# A Helical Minibinder Against a Bacteroidota Nucleotidyltransferase Domain Protein

The target was a polymerase beta nucleotidyltransferase domain-containing protein from Bacteroidota, or possibly one domain of it: MQPDLNKLLDLEKLIPLLENHQVNKAYLFGSILNENFDSNTSDFDFLVEIDEADPLVKGELLISLWDKLESLTNRKVDLLTPESLTNPILKKSIDANKMKIYDRSGAEVFD

The starting design was an 80-residue minibinder: SEREYEKRIVLLLRRFLRKARAARAAGDERRYQRFLNDVNARLERMDLAREAFRELGIQPGDDLEEVFERLLRVFERRVQ

Structure prediction before any mutation:
């Protein structure tokens, strides 16, 4: 049985935080998705897509979001973007075992 | 302006290096390498950073933390 994400991640605070950092999609990966997850000690691993074309601005948003996620969760957070996944073995593993937790596009449907 | 853009690069590099060093101090080599790779991916998309890489003679396989320290010093001098 997977852990209750609402109790682990405080979604009421998490979603506005993602919105305020121009996040298009966010995923969890790593130990939170398997039976070895320890709700008291395990790290959180996030993959986020930030909707920003300027690499400097995107980097600023990433590092700001990173600090705030660690503050929100009171845990170590590993925060990746698709652009930083240069190891193909790691990328394949994450793509196969990630769970989407946020999608901004669900608020508006393009005809 | 170019000077303001360089100041922001300095701040970004300092914050990323701080996180990478914290991961290494904690013994988390995978997290350390992921931080360095993320910084590198960002810098490769910035014209000014790529120009500085070329001027510094950065080669594939170089120690990324040392490379970023050298890059940081270049930009710090420019923004003084």
């Amino acid at each position: 049985m997977q852990p209750d994400l609402n109790k682990l991640l405080d979604l009421e605070k998490l979603i506005p935080l993602l919105e305020n950092h121009q996040v298009n999609k966010a995923y969890l990966f790593g130990s939170i998705l398997n039976e070895n997850f320890d709700s008291n000690t395990s790290d959180f691993d996030f993959l986020v897509e930030i909707d920003e074309a300027d690499p400097l601005v995107k980097g600023e948003l990433l590092i700001s979001l990173w600090d705030k996620l660690e503050s929100l969760t009171n845990r170590k957070v590993d925060l990746l973007t698709p652009e930083s996944l240069t190891n193909p073995i790691l990328k394949k593993s994450i793509d196969a075992n990630k769970m989407k937790i946020y999608d901004r596009s669900g608020a508006e449907v393009f005809d | 302006s170019e000077r303001e853009y360089e100041k922001r690069i300095v701040l970004l590099l300092r914050r990323f290096l701080r996180k990478a060093r914290a991961a290494r101090a904690a013994g988390d080599e995978r997290r350390y390498q992921r931080f360095l790779n993320d910084v590198n991916a960002r810098l490769e998309r910035m014209d000014l950073a790529r120009e500085a890489f070329r001027e510094l003679g950065i080669q594939p396989g170089d120690d990324l933390e040392e490379v970023f320290e050298r890059l940081l010093r270049v930009f710090e001098r420019r923004v003084q």

The site centered on a target helix whose nonpolar face included Pro55, Leu56, Leu62, Ile63 and Trp66. Around it lay mostly acidic residues, among them Asp54, Glu60, Asp67, Glu70, Asp78 and Glu83, along with the basic Lys58 and Lys76. The binder covered this surface with its first two helices and nearby loops. All structures and binding outcomes described here were predicted by computation, and none was measured in an assay.

## 1. Tyrosine 5 to glutamate

As for the mutation of tyrosine 5 to glutamate, the binder ended up with far worse predicted binding. Tyr5, early in the binder's first helix, had hydrogen-bonded to target Asp54 and rested against target Leu56. The variant could not be placed reliably on the target, so its contacts were unknown. Repulsion between the new carboxylate and Asp54 was a plausible cause. The starting design was retained.

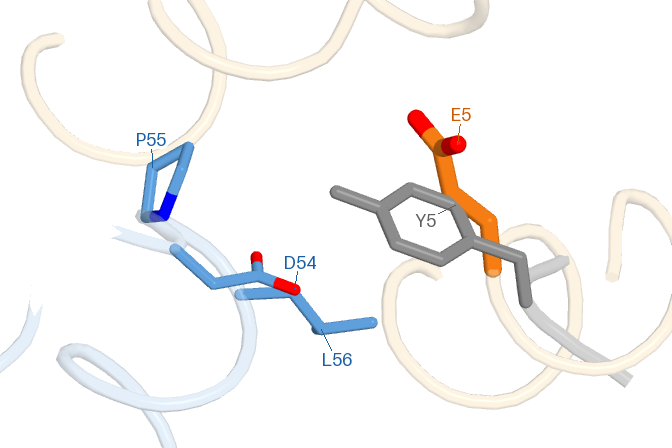
Tyrosine 5 (gray) to glutamate (orange), with the variant laid onto the earlier design's pose beside target Asp54, Pro55 and Leu56 (blue). Each close-up shows one of several predicted models, with close polar atoms joined by dashes; only those that persist from model to model count as bonds in the text.

## 2. Aspartate 38 to leucine

Introducing the mutation of aspartate 38 to leucine greatly raised the binder's predicted affinity. Asp38, in the binder's second helix, had only grazed target Trp66, Thr81 and Ser84, whereas leucine settled against target Leu62, Trp66 and Thr81. Burying a carboxylate strips away its water at considerable cost, so a hydrocarbon side chain probably suited this largely nonpolar patch much better. The gain came even though binder Lys19 lost its contacts with target Trp66 and Glu70. Leu38 was carried forward.

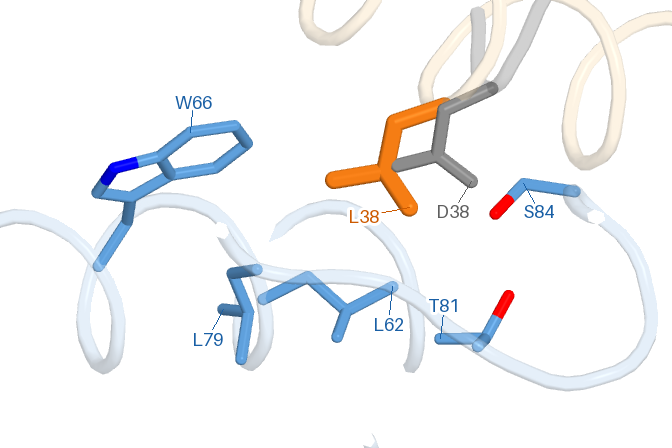
Aspartate 38 to leucine, with target Leu62, Trp66, Leu79, Thr81 and Ser84.

## 3. Arginine 42 to glutamate

When the mutation of arginine 42 to glutamate was applied, computed binding went up. Binder Arg42, one turn beyond Leu38, had formed a hydrogen bond to target Thr81 and a salt bridge with target Glu83, but it also lay against the target's positive Lys58. Glutamate gave up those bonds and paired with Lys58 while still touching target Pro55 and Leu62. Complementing the lysine apparently outweighed the new proximity to negative Glu83. Glu42 joined the best design so far.

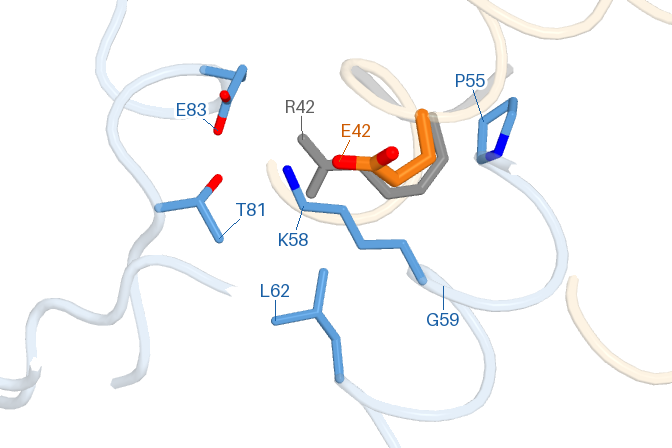
Arginine 42 to glutamate, with target Pro55, Lys58, Leu62, Thr81 and Glu83.

## 4. Phenylalanine 16 to alanine

With phenylalanine 16 changed to alanine, the binder was predicted to bind about equally well. The ring had leaned from the first helix onto target Ile63, which alanine scarcely reached. Binder Leu12 picked up contact with Ile63 and may have compensated. The mutation was not adopted at this step.

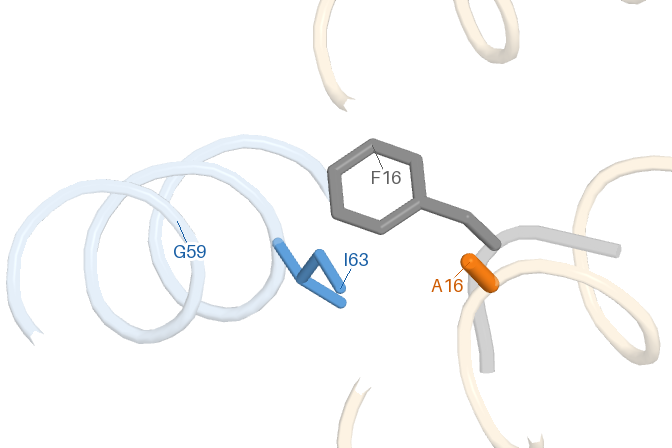
Phenylalanine 16 to alanine, opposite target Gly59 and Ile63.

## 5. Aspartate 28 to glutamate

The mutation of aspartate 28 to glutamate was worth a look, because it impaired modelled binding without changing the charge. From the loop between the binder's helices, either acid formed a salt bridge with target Lys76, and the longer glutamate also lay against that lysine. Elsewhere, binder Phe35 lost target Ile63, while binder Lys19 regained target Trp66 and Glu70. These mixed changes did not clearly explain the decline. Asp28 stayed.

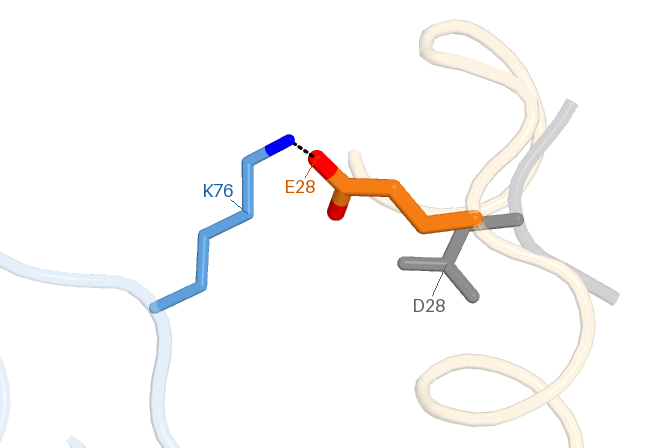
Aspartate 28 to glutamate, beside target Lys76.

## 6. Tyrosine 5 to serine, arginine 8 to asparagine, arginine 31 to valine

As for changing tyrosine 5 to serine, arginine 8 to asparagine and arginine 31 to valine, the binder ended up binding far worse in the prediction. In its first helix, Ser5 lost the hydrogen bond to target Asp54, and Asn8 lost the salt bridge to target Glu60. In its second, Val31 touched target Trp66 but could replace neither the arginine's salt bridge with target Glu70 nor its hydrogen bond to the backbone of target Val77. The combined loss of polar partners probably mattered, though no single mutation could be blamed. None was kept.

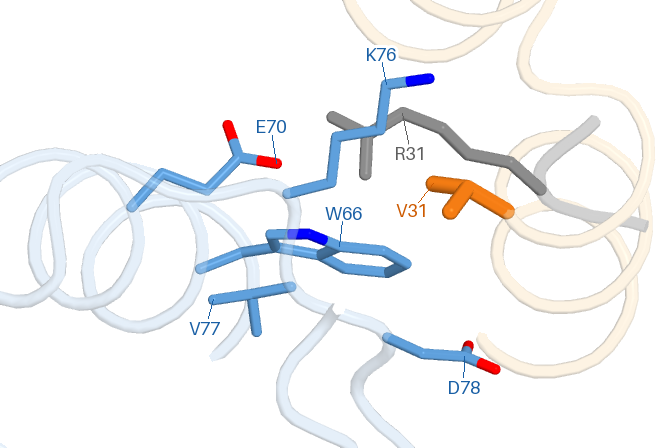
Arginine 31 to valine, with target Trp66, Glu70, Lys76, Val77 and Asp78.

## 7. Arginine 8 to phenylalanine, lysine 19 to histidine, arginine 34 to phenylalanine

Introducing arginine 8 to phenylalanine, lysine 19 to histidine and arginine 34 to phenylalanine together sharply lowered predicted affinity. The original side chains had formed salt bridges with target Glu60, Asp67 and Asp78, respectively. In the variant the binder shifted: its His19 hydrogen-bonded to target Glu60, its Phe34 moved onto target Leu62, Trp66 and Thr81, and its Tyr5 left target Asp54 and Leu56. The charge pairs may have helped hold the helices in register. The variant was set aside.

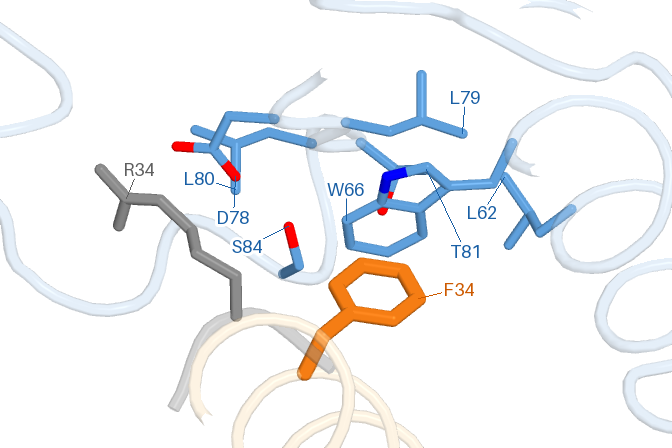
Arginine 34 to phenylalanine, with target Leu62, Trp66, Asp78, Leu80 and Thr81.

## 8. Arginine 34 to lysine, glutamate 42 to serine, arginine 45 to serine

When arginine 34 to lysine, glutamate 42 to serine and arginine 45 to serine were applied to the second helix, computed binding fell steeply. Binder Lys34 preserved the salt bridge with target Asp78. Binder Ser42, however, lost target Lys58 and Leu62, and binder Ser45 kept target Pro55 but no longer reached Glu83. The short serines seemed the likelier cause, although this step did not isolate them. All three mutations were dropped.

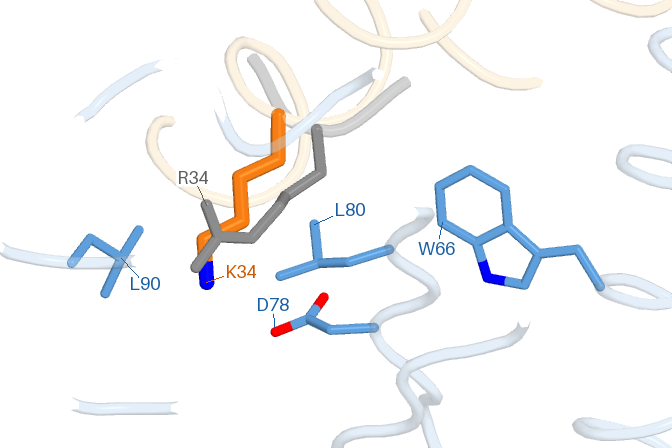
Arginine 34 to lysine, with target Trp66, Asp78, Leu80 and Leu90.

## 9. Arginine 8 to phenylalanine

When the mutation of arginine 8 to phenylalanine was made alone, the binder was predicted to bind worse. The ring maintained contact with target Leu56 but could not form arginine's salt bridge with target Glu60. This suggested that the acid benefited from a positive partner, for which nonpolar contact was no substitute. Binder Arg8 remained.

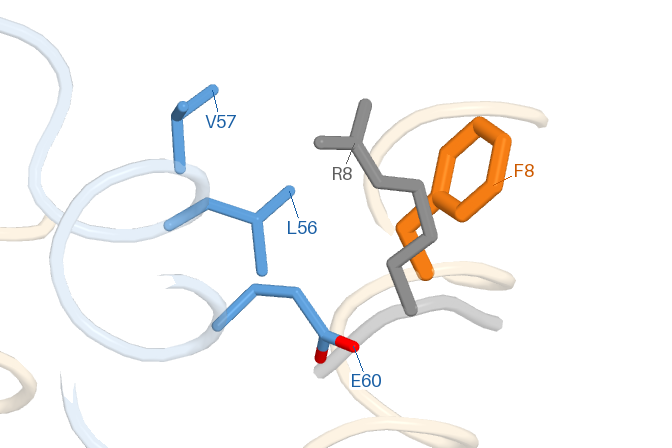
Arginine 8 to phenylalanine, with target Leu56, Val57 and Glu60.

## 10. Tyrosine 5 to asparagine, arginine 31 to proline, arginine 34 to leucine

The combination of tyrosine 5 to asparagine, arginine 31 to proline and arginine 34 to leucine merited a look, because it severely impaired predicted binding. Binder Asn5 and Leu34 still touched target Leu56 and Leu80, respectively, but the polar links to target Asp54 and Asp78 were gone. Binder Pro31 lost the arginine's bonds to target Glu70 and Val77. Lacking an amide hydrogen, proline may also have disturbed the second helix, where Leu38 lost target Trp66 and Thr81. These effects could not be separated, and the best design so far stood.

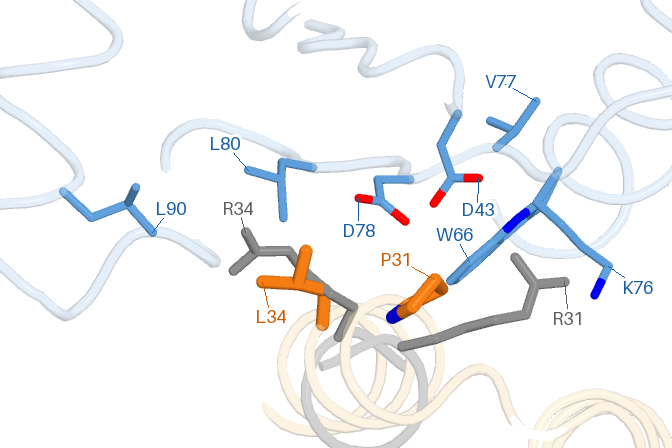
Arginine 34 to leucine and arginine 31 to proline, with target Trp66, Val77, Asp78 and Leu80.

## 11. Methionine 46 to tyrosine

As for methionine 46 to tyrosine, the binder ended up with far weaker modelled binding. Met46, in the loop after the binder's second helix, had lain across target Pro55 and Leu56, whereas tyrosine retained only Pro55. The rigid, bulky ring probably could not follow a surface that flexible methionine fitted. The mutation was discarded.

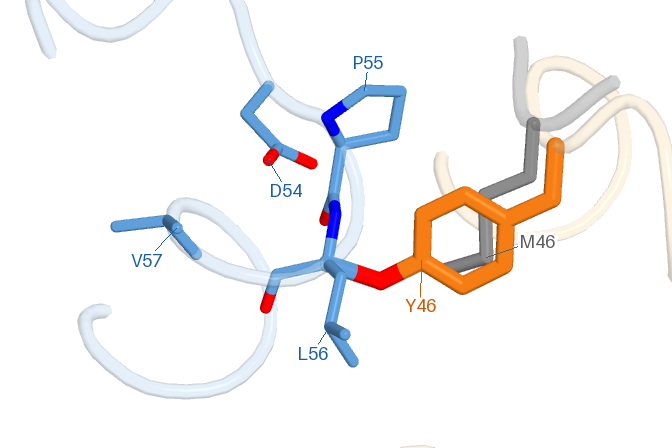
Methionine 46 to tyrosine, with target Asp54, Pro55, Leu56 and Val57.

## 12. Methionine 46 to valine

Introducing the mutation of methionine 46 to valine lowered predicted affinity. Valine still touched target Pro55 and Leu56, so the contacts alone did not account for the loss. Taken with the previous step, the result hinted that a long, unbranched side chain fitted here better than either a ring or a short, branched one. The binder kept Met46.

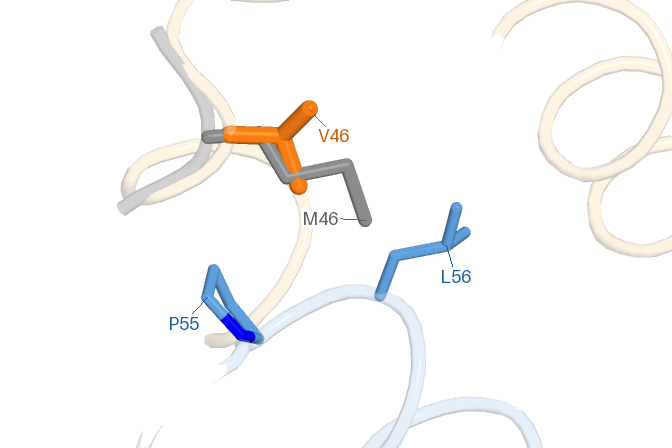
Methionine 46 to valine, beside target Pro55 and Leu56.

## 13. Phenylalanine 16 to alanine, alanine 23 to phenylalanine, arginine 34 to asparagine

When phenylalanine 16 to alanine, alanine 23 to phenylalanine and arginine 34 to asparagine were applied together, computed binding rose. Ala23, late in the binder's first helix, had made no consistent target contact, but phenylalanine reached target Trp66. Binder Asn34 replaced the salt bridge to target Asp78 with a hydrogen bond and stayed against target Leu80. Binder Lys19 also gained Trp66 and took over target Glu70 from binder Arg31.

Because the mutation at position 16 had been neutral alone, the gain more likely came from fuller coverage of Trp66, the new fit at Asp78, or both. All three mutations were carried forward.

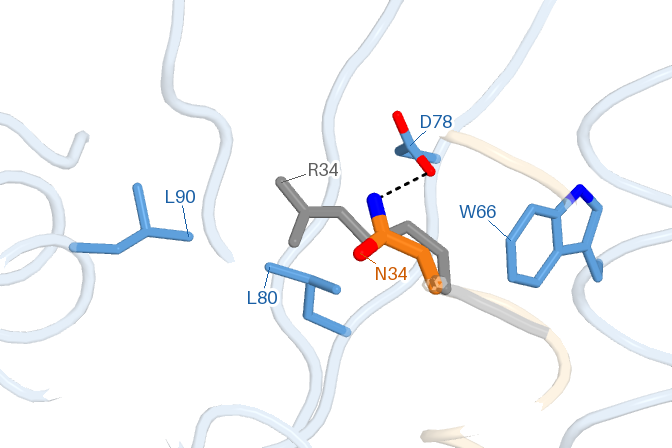
Arginine 34 to asparagine, with target Trp66, Asp78, Leu80 and Leu90.

## 14. Arginine 8 to proline

With arginine 8 changed to proline, the binder was predicted to bind about as well as the best design so far. Proline kept contact with target Leu56 and lost the salt bridge to target Glu60, as phenylalanine had in step 9. This time, however, binder Arg15 paired with Glu60, which may explain the different outcome, although the parent design also differed. Proline's usual cost within a helix was not evident. Arg8 was retained.

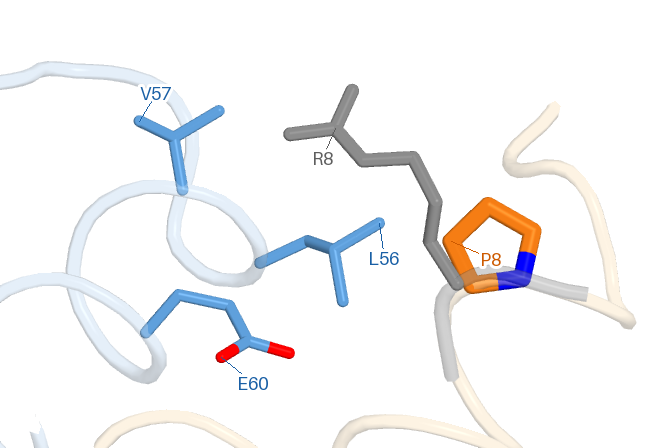
Arginine 8 to proline, with target Leu56, Val57 and Glu60.

## 15. Tyrosine 5 to arginine

The mutation of tyrosine 5 to arginine was worth a look, because it left predicted binding essentially unmoved. Arginine exchanged the hydrogen bond to target Asp54 for a salt bridge and remained against target Leu56. Set beside glutamate in step 1, this suggested that the position needed a sizable hydrogen-bond donor more than an aromatic ring. The binder kept Tyr5.

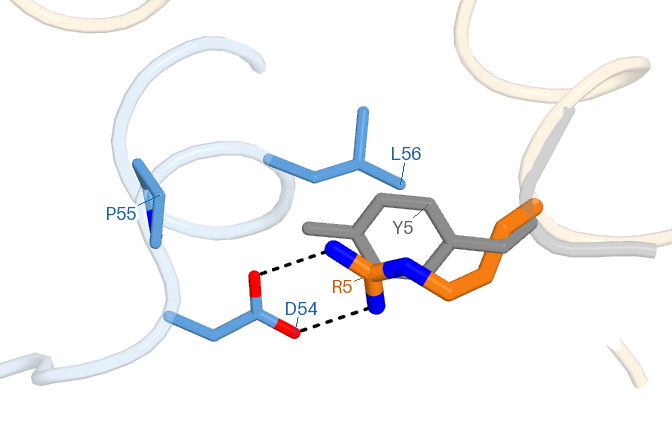
Tyrosine 5 to arginine, with target Asp54, Pro55 and Leu56.

## 16. Leucine 12 to phenylalanine

As for leucine 12 to phenylalanine, the binder ended up with about the same computed affinity. From the middle of the first helix, both side chains covered target Leu56, Gly59, Glu60 and Ile63. The glycine presumably left room for the ring, but the extra bulk reached no new partner. Binder Leu12 stayed.

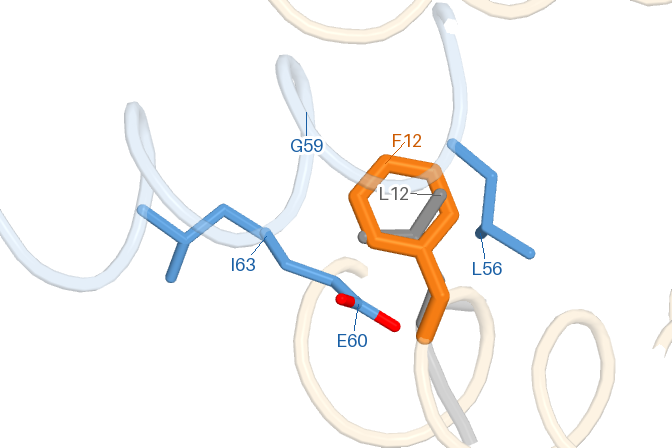
Leucine 12 to phenylalanine, with target Leu56, Gly59, Glu60 and Ile63.

## 17. Phenylalanine 35 to glutamine, leucine 38 to isoleucine, glutamate 42 to phenylalanine

Introducing phenylalanine 35 to glutamine, leucine 38 to isoleucine and glutamate 42 to phenylalanine greatly lowered predicted affinity. Along the binder's second helix, Gln35 lost target Ile63, Ile38 lost target Trp66 and Leu79, and Phe42 lay against target Lys58 without balancing its charge. A looser nonpolar core and the missing salt bridge were both plausible causes, in unknown proportion. None of these mutations was kept.

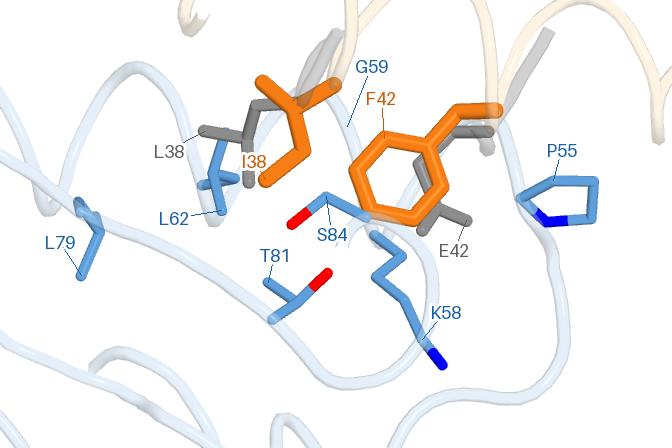
Leucine 38 to isoleucine and glutamate 42 to phenylalanine, with target Lys58, Leu62, Leu79, Thr81 and Ser84.

## The final design and what the target favored

The best design overall came from step 13 and was predicted to bind far better than the start. It combined aspartate 38 to leucine, arginine 42 to glutamate, phenylalanine 16 to alanine, alanine 23 to phenylalanine and arginine 34 to asparagine.

Its sequence was: SEREYEKRIVLLLRRALRKARAFRAAGDERRYQNFLNLVNAELERMDLAREAFRELGIQPGDDLEEVFERLLRVFERRVQ

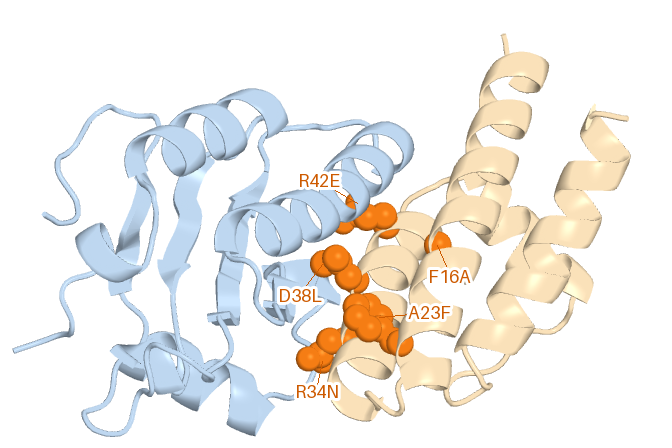
The whole final complex, with the target in pale blue, the binder in pale orange and the side chains that differ from the start as orange spheres.

The predictions favored a nonpolar center over target Leu62, Ile63 and Trp66. Leucine at binder position 38 had the clearest support, with the binder's Phe35, Phe23 and either leucine or phenylalanine at 12 completing the cover. A ring at 16 was dispensable. At position 46, methionine was preferred against target Pro55 and Leu56.

Around that center, the predictions favored complementary polar groups: glutamate at binder position 42 for target Lys58, tyrosine or arginine at 5 for target Asp54, and an arginine within reach of target Glu60. The binder's Lys19, Arg31 and Asn34 also met acidic partners, though these positions were varied only in combination.

The choices they disfavored in the binder were glutamate at 5, aspartate at 38, arginine at 42, tyrosine or valine at 46, a longer acid at 28, and the removal of several polar partners at once from the target's charged rim.